# A nanobody interface with a KTSC domain protein

Target, a KTSC domain-containing protein from the Rhizobium/Agrobacterium group: MVASDAGENRRLELKPLKSTLIEAIAYDRDSRRLTVYFMDGHVGQFLHVPEGVVLGLELAASPGSFYVSEIRDKYERA

Starting nanobody (VHH): QVQLQESGGGLVQAGGSLRLSCAASGSLGSNNVMGWYRQAPGKEREFVAGINIGRRTKYADSVKGRFTISRDNDTVYLQMNSLKPEDTAVYYCAAFLLPLATGELGADYWGQGTQVTVSS

Structure prediction before any mutation:
């Protein structure tokens, strides 16, 4: 995953997950925007995601299952 | 509805230890995450540690190896060892309810905070 670095004003950390569906995520607390980088190369952006949901995803035993049940169809896409 | 109350903060010398506790006033249900955040003056609130129902844990890099989060039902603890002046902050307990059914959104609860001051 190529992340913008030196030329940008954002400081979003890319967080890898152990999942057959999700490669990594990035979360912006200020905008409450969650970016999900899928293993197939697709990228999804979700709006108004509470910090606690993102923490739940990071702590889940199966991040893929958590995403399907708690994120995919519950938050507006960008 | 649910109230979180932190305790255990105080003044401690660098190198010392403190144990924070946070109890919920009611049930947090069957699917939740509890955690600790902290905020130093003039800084943004930052994540410290989190723990889910299955007791999986996550720590901020700045506290790994020094802090340990644990839970007993709806009470969460933070054991803070090898404290540094940089750990000085108000520590907030948080609980994040994660409904299992599709279509329901989670709920966030925060405590009022407990001051931890580490003197050099």

The site centered on the target's helical stretch from Glu51 to Leu59, flanked by Arg29, Lys74 and Tyr75. Residues are numbered sequentially along each chain, not by an antibody scheme. All structures and binding effects here, however plausible, were computed rather than measured.

## CDR2 and the base of CDR3

The first round made the replacement G50N in CDR2, where glycine only grazed target Leu59. The predicted effect was strongly negative. No reliable binding pose emerged, perhaps because there was little room for a side chain.

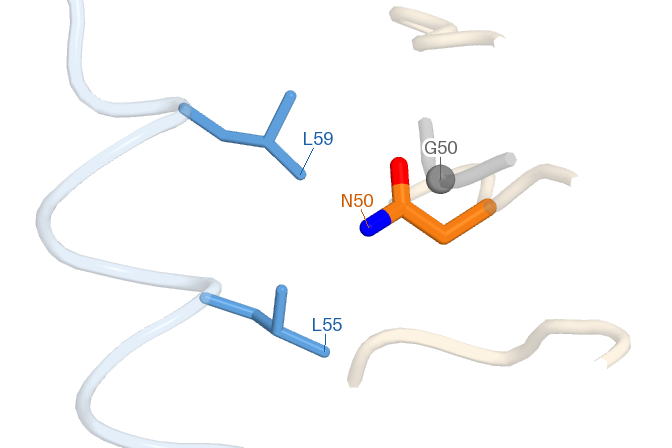
G50N beside target Leu55 and Leu59, with the old residue gray, the new one orange and the target's residues blue. The close-ups each come from a single predicted structure, whose polar contacts are dashed; some don't hold up in repeat predictions, and the text doesn't count them.

G50E put glutamate at the same position by target Leu59. It scored far below the starting design, again without a dependable pose. Both polar side chains probably crowded a hydrophobic patch.

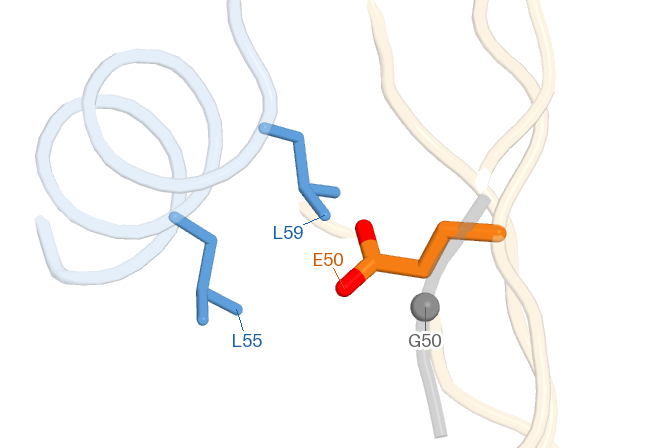
G50E with target Leu55 and Leu59.

D108Y replaced a CDR3 aspartate that lightly touched target Arg32 and Pro50. Predicted affinity was essentially unchanged, and the replacement was not kept. The tyrosine found no lasting contact, although binder Asn31 gained a hydrogen bond to target Glu70 and binder Pro99 met target Lys74.

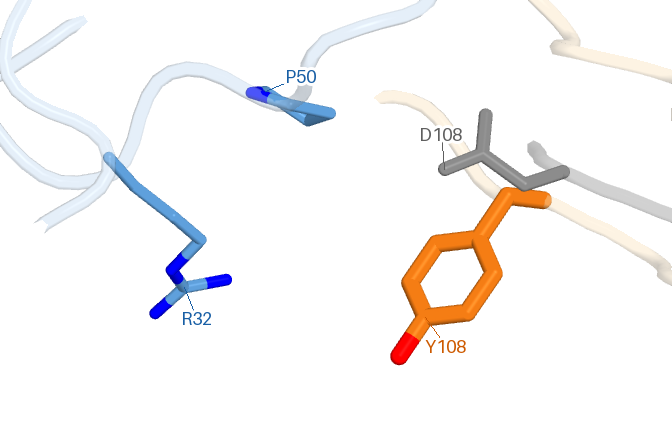
D108Y with target Arg32 and Pro50.

R56G removed a CDR2 arginine that hydrogen-bonded to the backbone of target Leu59 and lay against Ala60 and Ala61. This variant was expected to be a weaker binder than the start. Its pose was uncertain, and glycine may have loosened the loop.

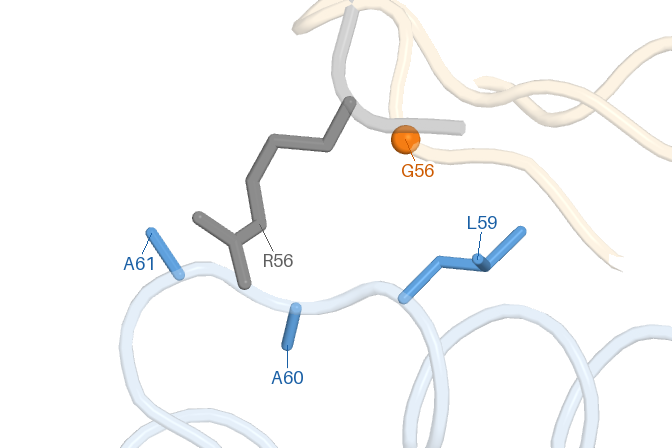
R56G with target Leu59, Ala60 and Ala61.

D108F returned to the aspartate near target Arg32 and Pro50. Predicted affinity decreased, and the model settled on no clear pose. The contacts did not explain why phenylalanine fared worse than tyrosine.

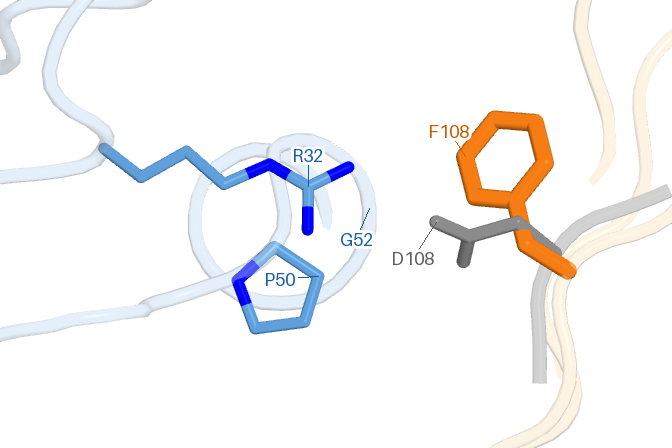
D108F with target Arg32, Pro50 and Gly52.

## The CDR3 loop

A101P changed an alanine that barely reached target Lys74. The predicted effect was positive, and the variant became the current lead. Proline made no steady target contact, and binder Leu105 lost its packing on target Tyr75. The benefit may instead have come from proline's ring, which restricts the backbone and could hold the loop in a suitable shape.

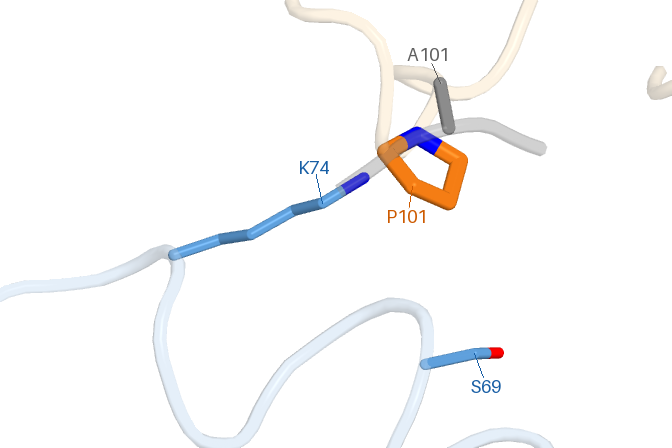
A101P with target Ser69 and Lys74.

In L98Q, the outgoing leucine had rested on target Val53 and Phe66. The variant scored above the current lead and took its place, carrying A101P+L98Q. Glutamine hydrogen-bonded to the backbone of target Gly52, while binder Pro99 now packed against target Val53, Glu70 and Lys74. Glycine leaves its backbone accessible, which probably suited a polar partner, and the proline took over some hydrophobic contact.

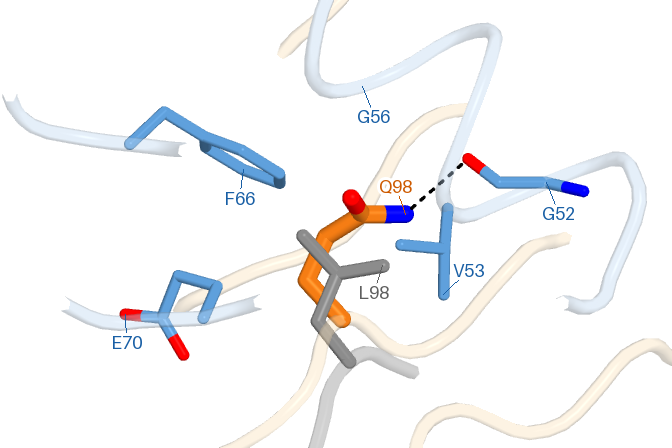
L98Q with target Gly52, Val53, Phe66 and Glu70.

F96H exchanged a phenylalanine that lay on target Gly52 and Leu55. Predicted affinity increased sharply, making A101P+L98Q+F96H the current lead. Histidine kept only the Gly52 contact. Binder Trp110 took over from Tyr37 in packing on target Glu51, and binder Asp108 came close to that glutamate despite their shared charge. A smaller, more polar ring may have let the base of the loop settle closer to the helix.

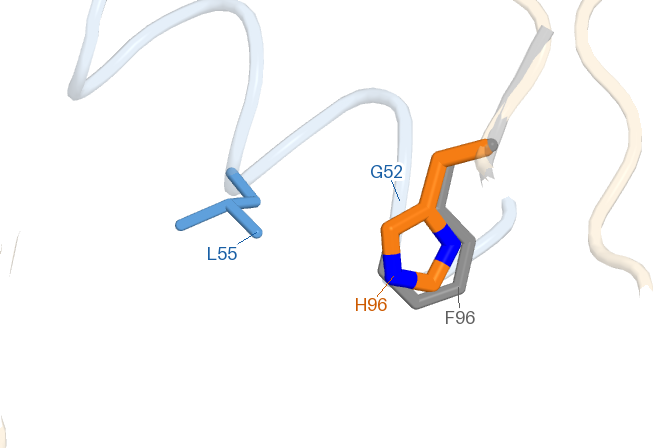
F96H with target Gly52 and Leu55.

P99N replaced the proline that by then sat against target Val53, Glu70 and Tyr75. The result was expected to be a much weaker binder than the current lead and had no credible pose. Asparagine presumably supplied neither the nonpolar surface nor the backbone constraint of the ring.

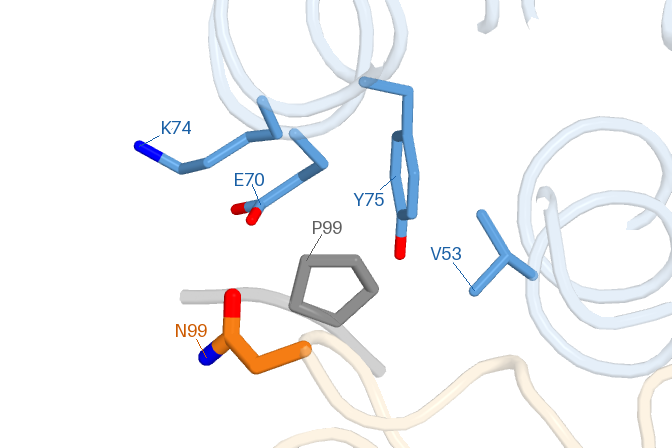
P99N laid onto the earlier design's pose, with target Val53, Glu70, Lys74 and Tyr75.

Binder Leu105 packed on target Lys74 and Tyr75 in the current lead, and L105Q made it polar. The predicted effect was negative. Glutamine stayed on Tyr75 and hydrogen-bonded to the Lys74 backbone, and binder Gln98 reached target Phe66. However, binder Pro99 came away from target Val53 and Tyr75, and that lost packing probably outweighed the new bond.

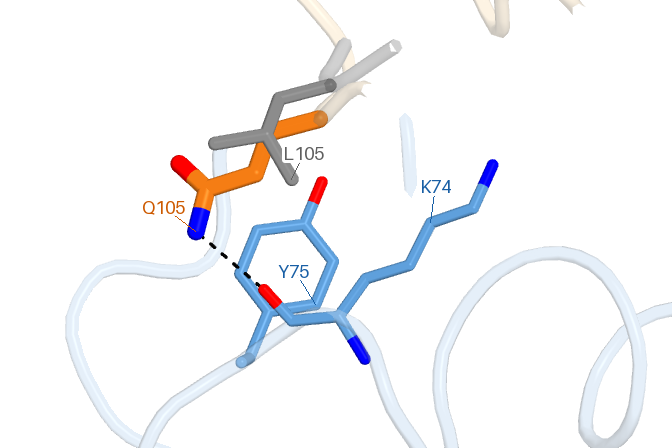
L105Q with target Lys74 and Tyr75.

L100F altered a leucine in only glancing contact with target Glu70 and Lys74. It scored far below the current lead. No trustworthy pose was found, and so slight a contact did not account for the loss.

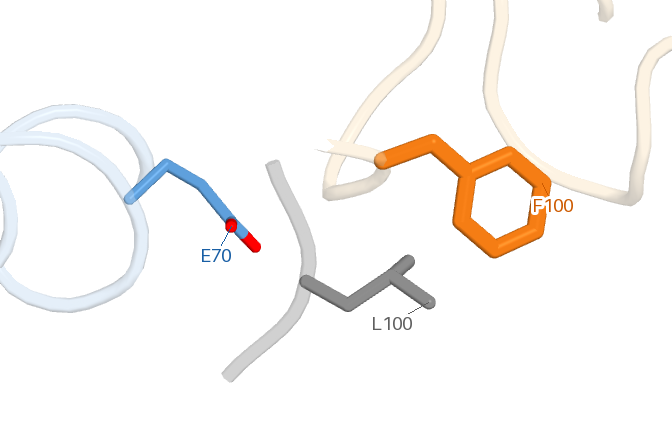
L100F laid onto the earlier design's pose, with target Glu70.

G106Y added a side chain to a glycine whose backbone hydrogen-bonded to target Tyr75. Predicted affinity decreased steeply. The tyrosine packed on target Pro50, Gly52 and Val53 and bonded to the Gly52 backbone, but the Tyr75 bond disappeared. Binder Pro99 and Leu105 also left Tyr75, and Leu105 left Lys74. The ring seemed to gain its own contacts by prying the loop off that patch.

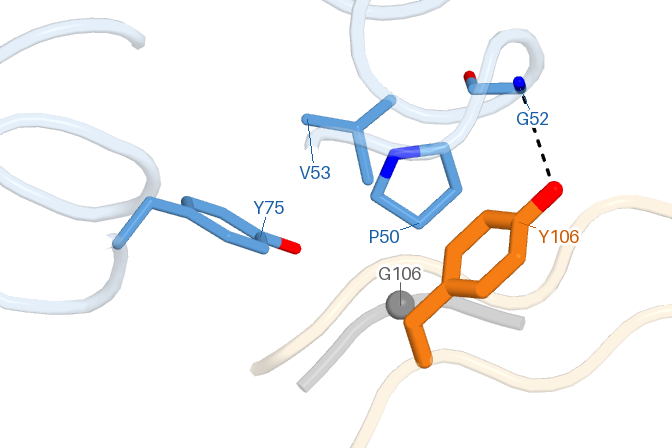
G106Y with target Pro50, Gly52, Val53 and Tyr75.

## CDR2 and the tip of CDR3

K58R changed a CDR2 lysine that packed on target Glu58 and formed a salt bridge with it, close to the like charge of target Lys15. The predicted effect was strongly negative, with no reliable pose. Positive charge alone was evidently insufficient, and arginine's broader tip may have fitted poorly between those residues.

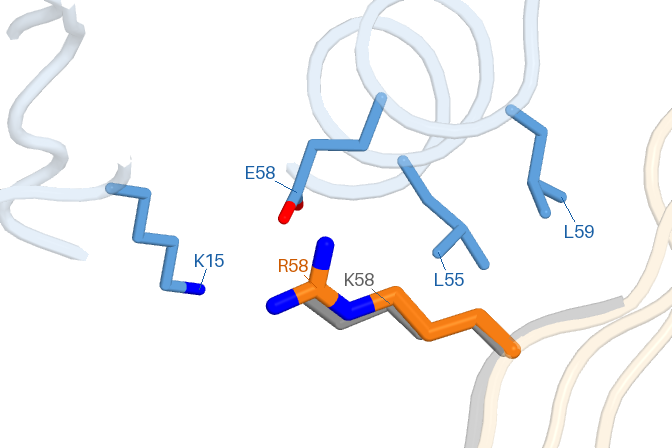
K58R laid onto the earlier design's pose, with target Lys15, Leu55, Glu58 and Leu59.

P101S swapped out the proline introduced earlier, which just brushed target Glu70 and Lys74. This variant was expected to be a far weaker binder, and its placement was uncertain. Since proline outscored both alanine and serine, loop rigidity was the likeliest explanation.

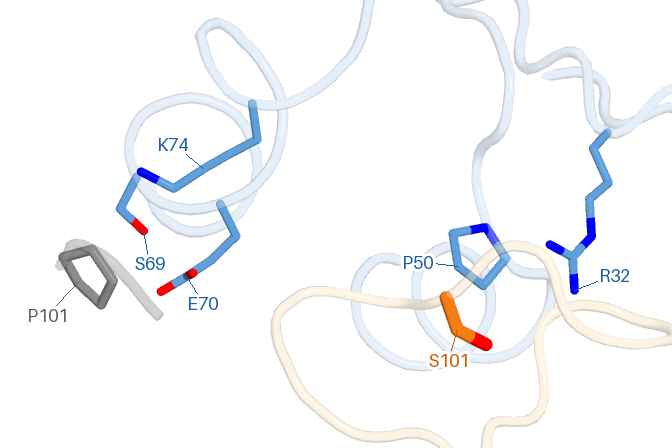
P101S laid onto the earlier design's pose, with target Ser69, Glu70 and Lys74.

K58V put a short hydrophobic residue in place of the lysine paired with target Glu58. It scored far below the current lead. Valine packed on target Leu55, Glu58 and Leu59, but the salt bridge was gone and the nanobody shifted. Binder Arg56 and Pro99 gained contacts, while framework Glu44 and Arg45 lost their bonds to target Arg29. Taken with K58R, this suggested that lysine's charge and slim shape both helped set the pose.

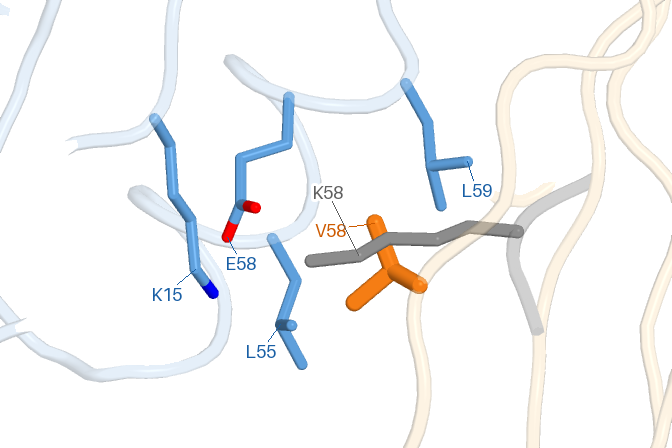
K58V with target Lys15, Leu55, Glu58 and Leu59.

L100A shortened the leucine at the fringe of target Glu70 and Lys74. Predicted affinity decreased greatly, and no convincing pose remained. With both larger and smaller side chains disfavored, leucine may have supported the loop's own shape.

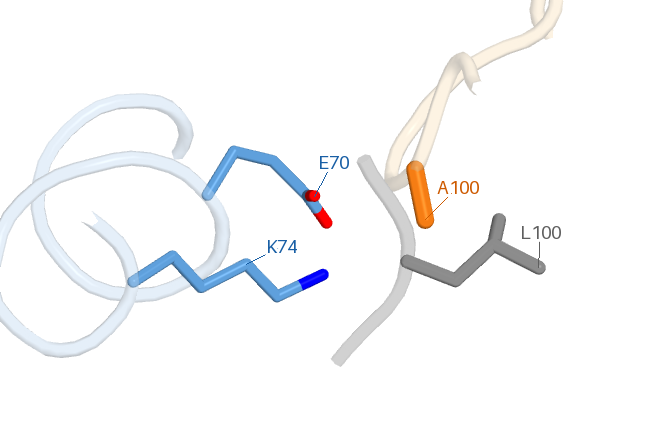
L100A with target Glu70 and Lys74.

## Around target Leu59

R56V revisited the arginine that bonded to the backbone of target Leu59 and covered Ala60 and Ala61. It scored about level with the current lead, which was retained. Valine hardly touched Leu59, so the arginine's contacts appeared dispensable. The earlier loss with glycine, though on a different background, may thus have reflected flexibility.

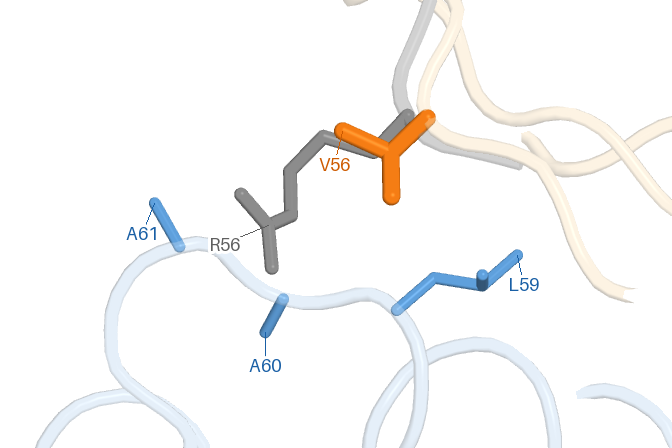
R56V with target Leu59, Ala60 and Ala61.

V33I added one carbon to a CDR1 valine seated on target Leu55 and Leu59. The predicted effect was strongly negative. Isoleucine touched the same leucines, but binder Asn52, Arg56 and Pro99 lost packing on target Leu59, Ala60 and Tyr75, respectively. The extra bulk probably propped a snug interface open.

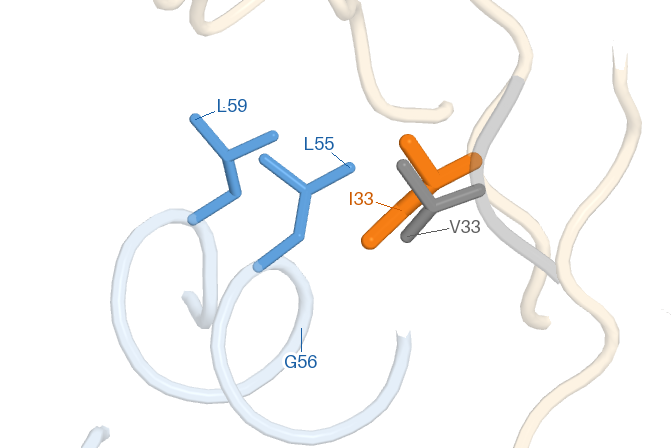
V33I with target Leu55, Gly56 and Leu59.

I51V trimmed a CDR2 isoleucine in marginal contact with target Leu59. Predicted affinity held about steady, and the replacement was not carried forward. Valine's contact was equally faint, suggesting little role for this side chain in binding.

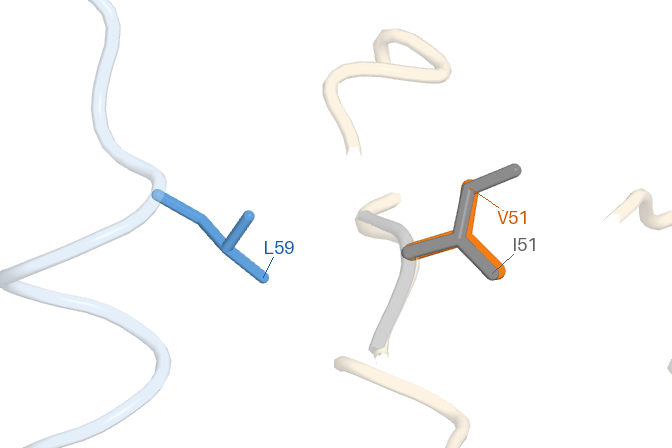
I51V with target Leu59.

## The resulting interface

The best design was A101P+L98Q+F96H. It was expected to be a much stronger binder than the start, and its interface was modelled with confidence.

Final sequence: QVQLQESGGGLVQAGGSLRLSCAASGSLGSNNVMGWYRQAPGKEREFVAGINIGRRTKYADSVKGRFTISRDNDTVYLQMNSLKPEDTAVYYCAAHLQPLPTGELGADYWGQGTQVTVSS

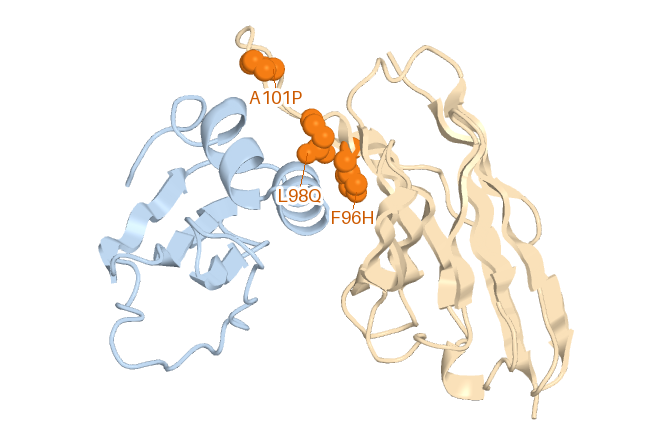
The whole final complex, with the target pale blue, the binder pale orange and the side chains that differ from the start as orange spheres.

Against target Leu55 and Leu59, the predictions favored a close fit, with valine at binder position 33, glycine at 50 and Phe47 alongside. Near target Gly52 they favored polar side chains: histidine at 96 and glutamine at 98, the latter bonding to the backbone. The patch around target Tyr75 suited nonpolar Pro99 and Leu105, plus a backbone hydrogen bond from Gly106. Binder Leu100 and Pro101 were also preferred, probably for loop shape.

At the edges, the favored pose paired binder Lys58 with target Glu58, and framework Glu44 and Arg45 with target Arg29 and Glu51, respectively. Binder positions 51 and 56 tolerated valine. The predictions argued against added bulk at 33, 50 or 106, glycine at 56, phenylalanine at 108, and new contacts gained at the expense of the packing on target Tyr75.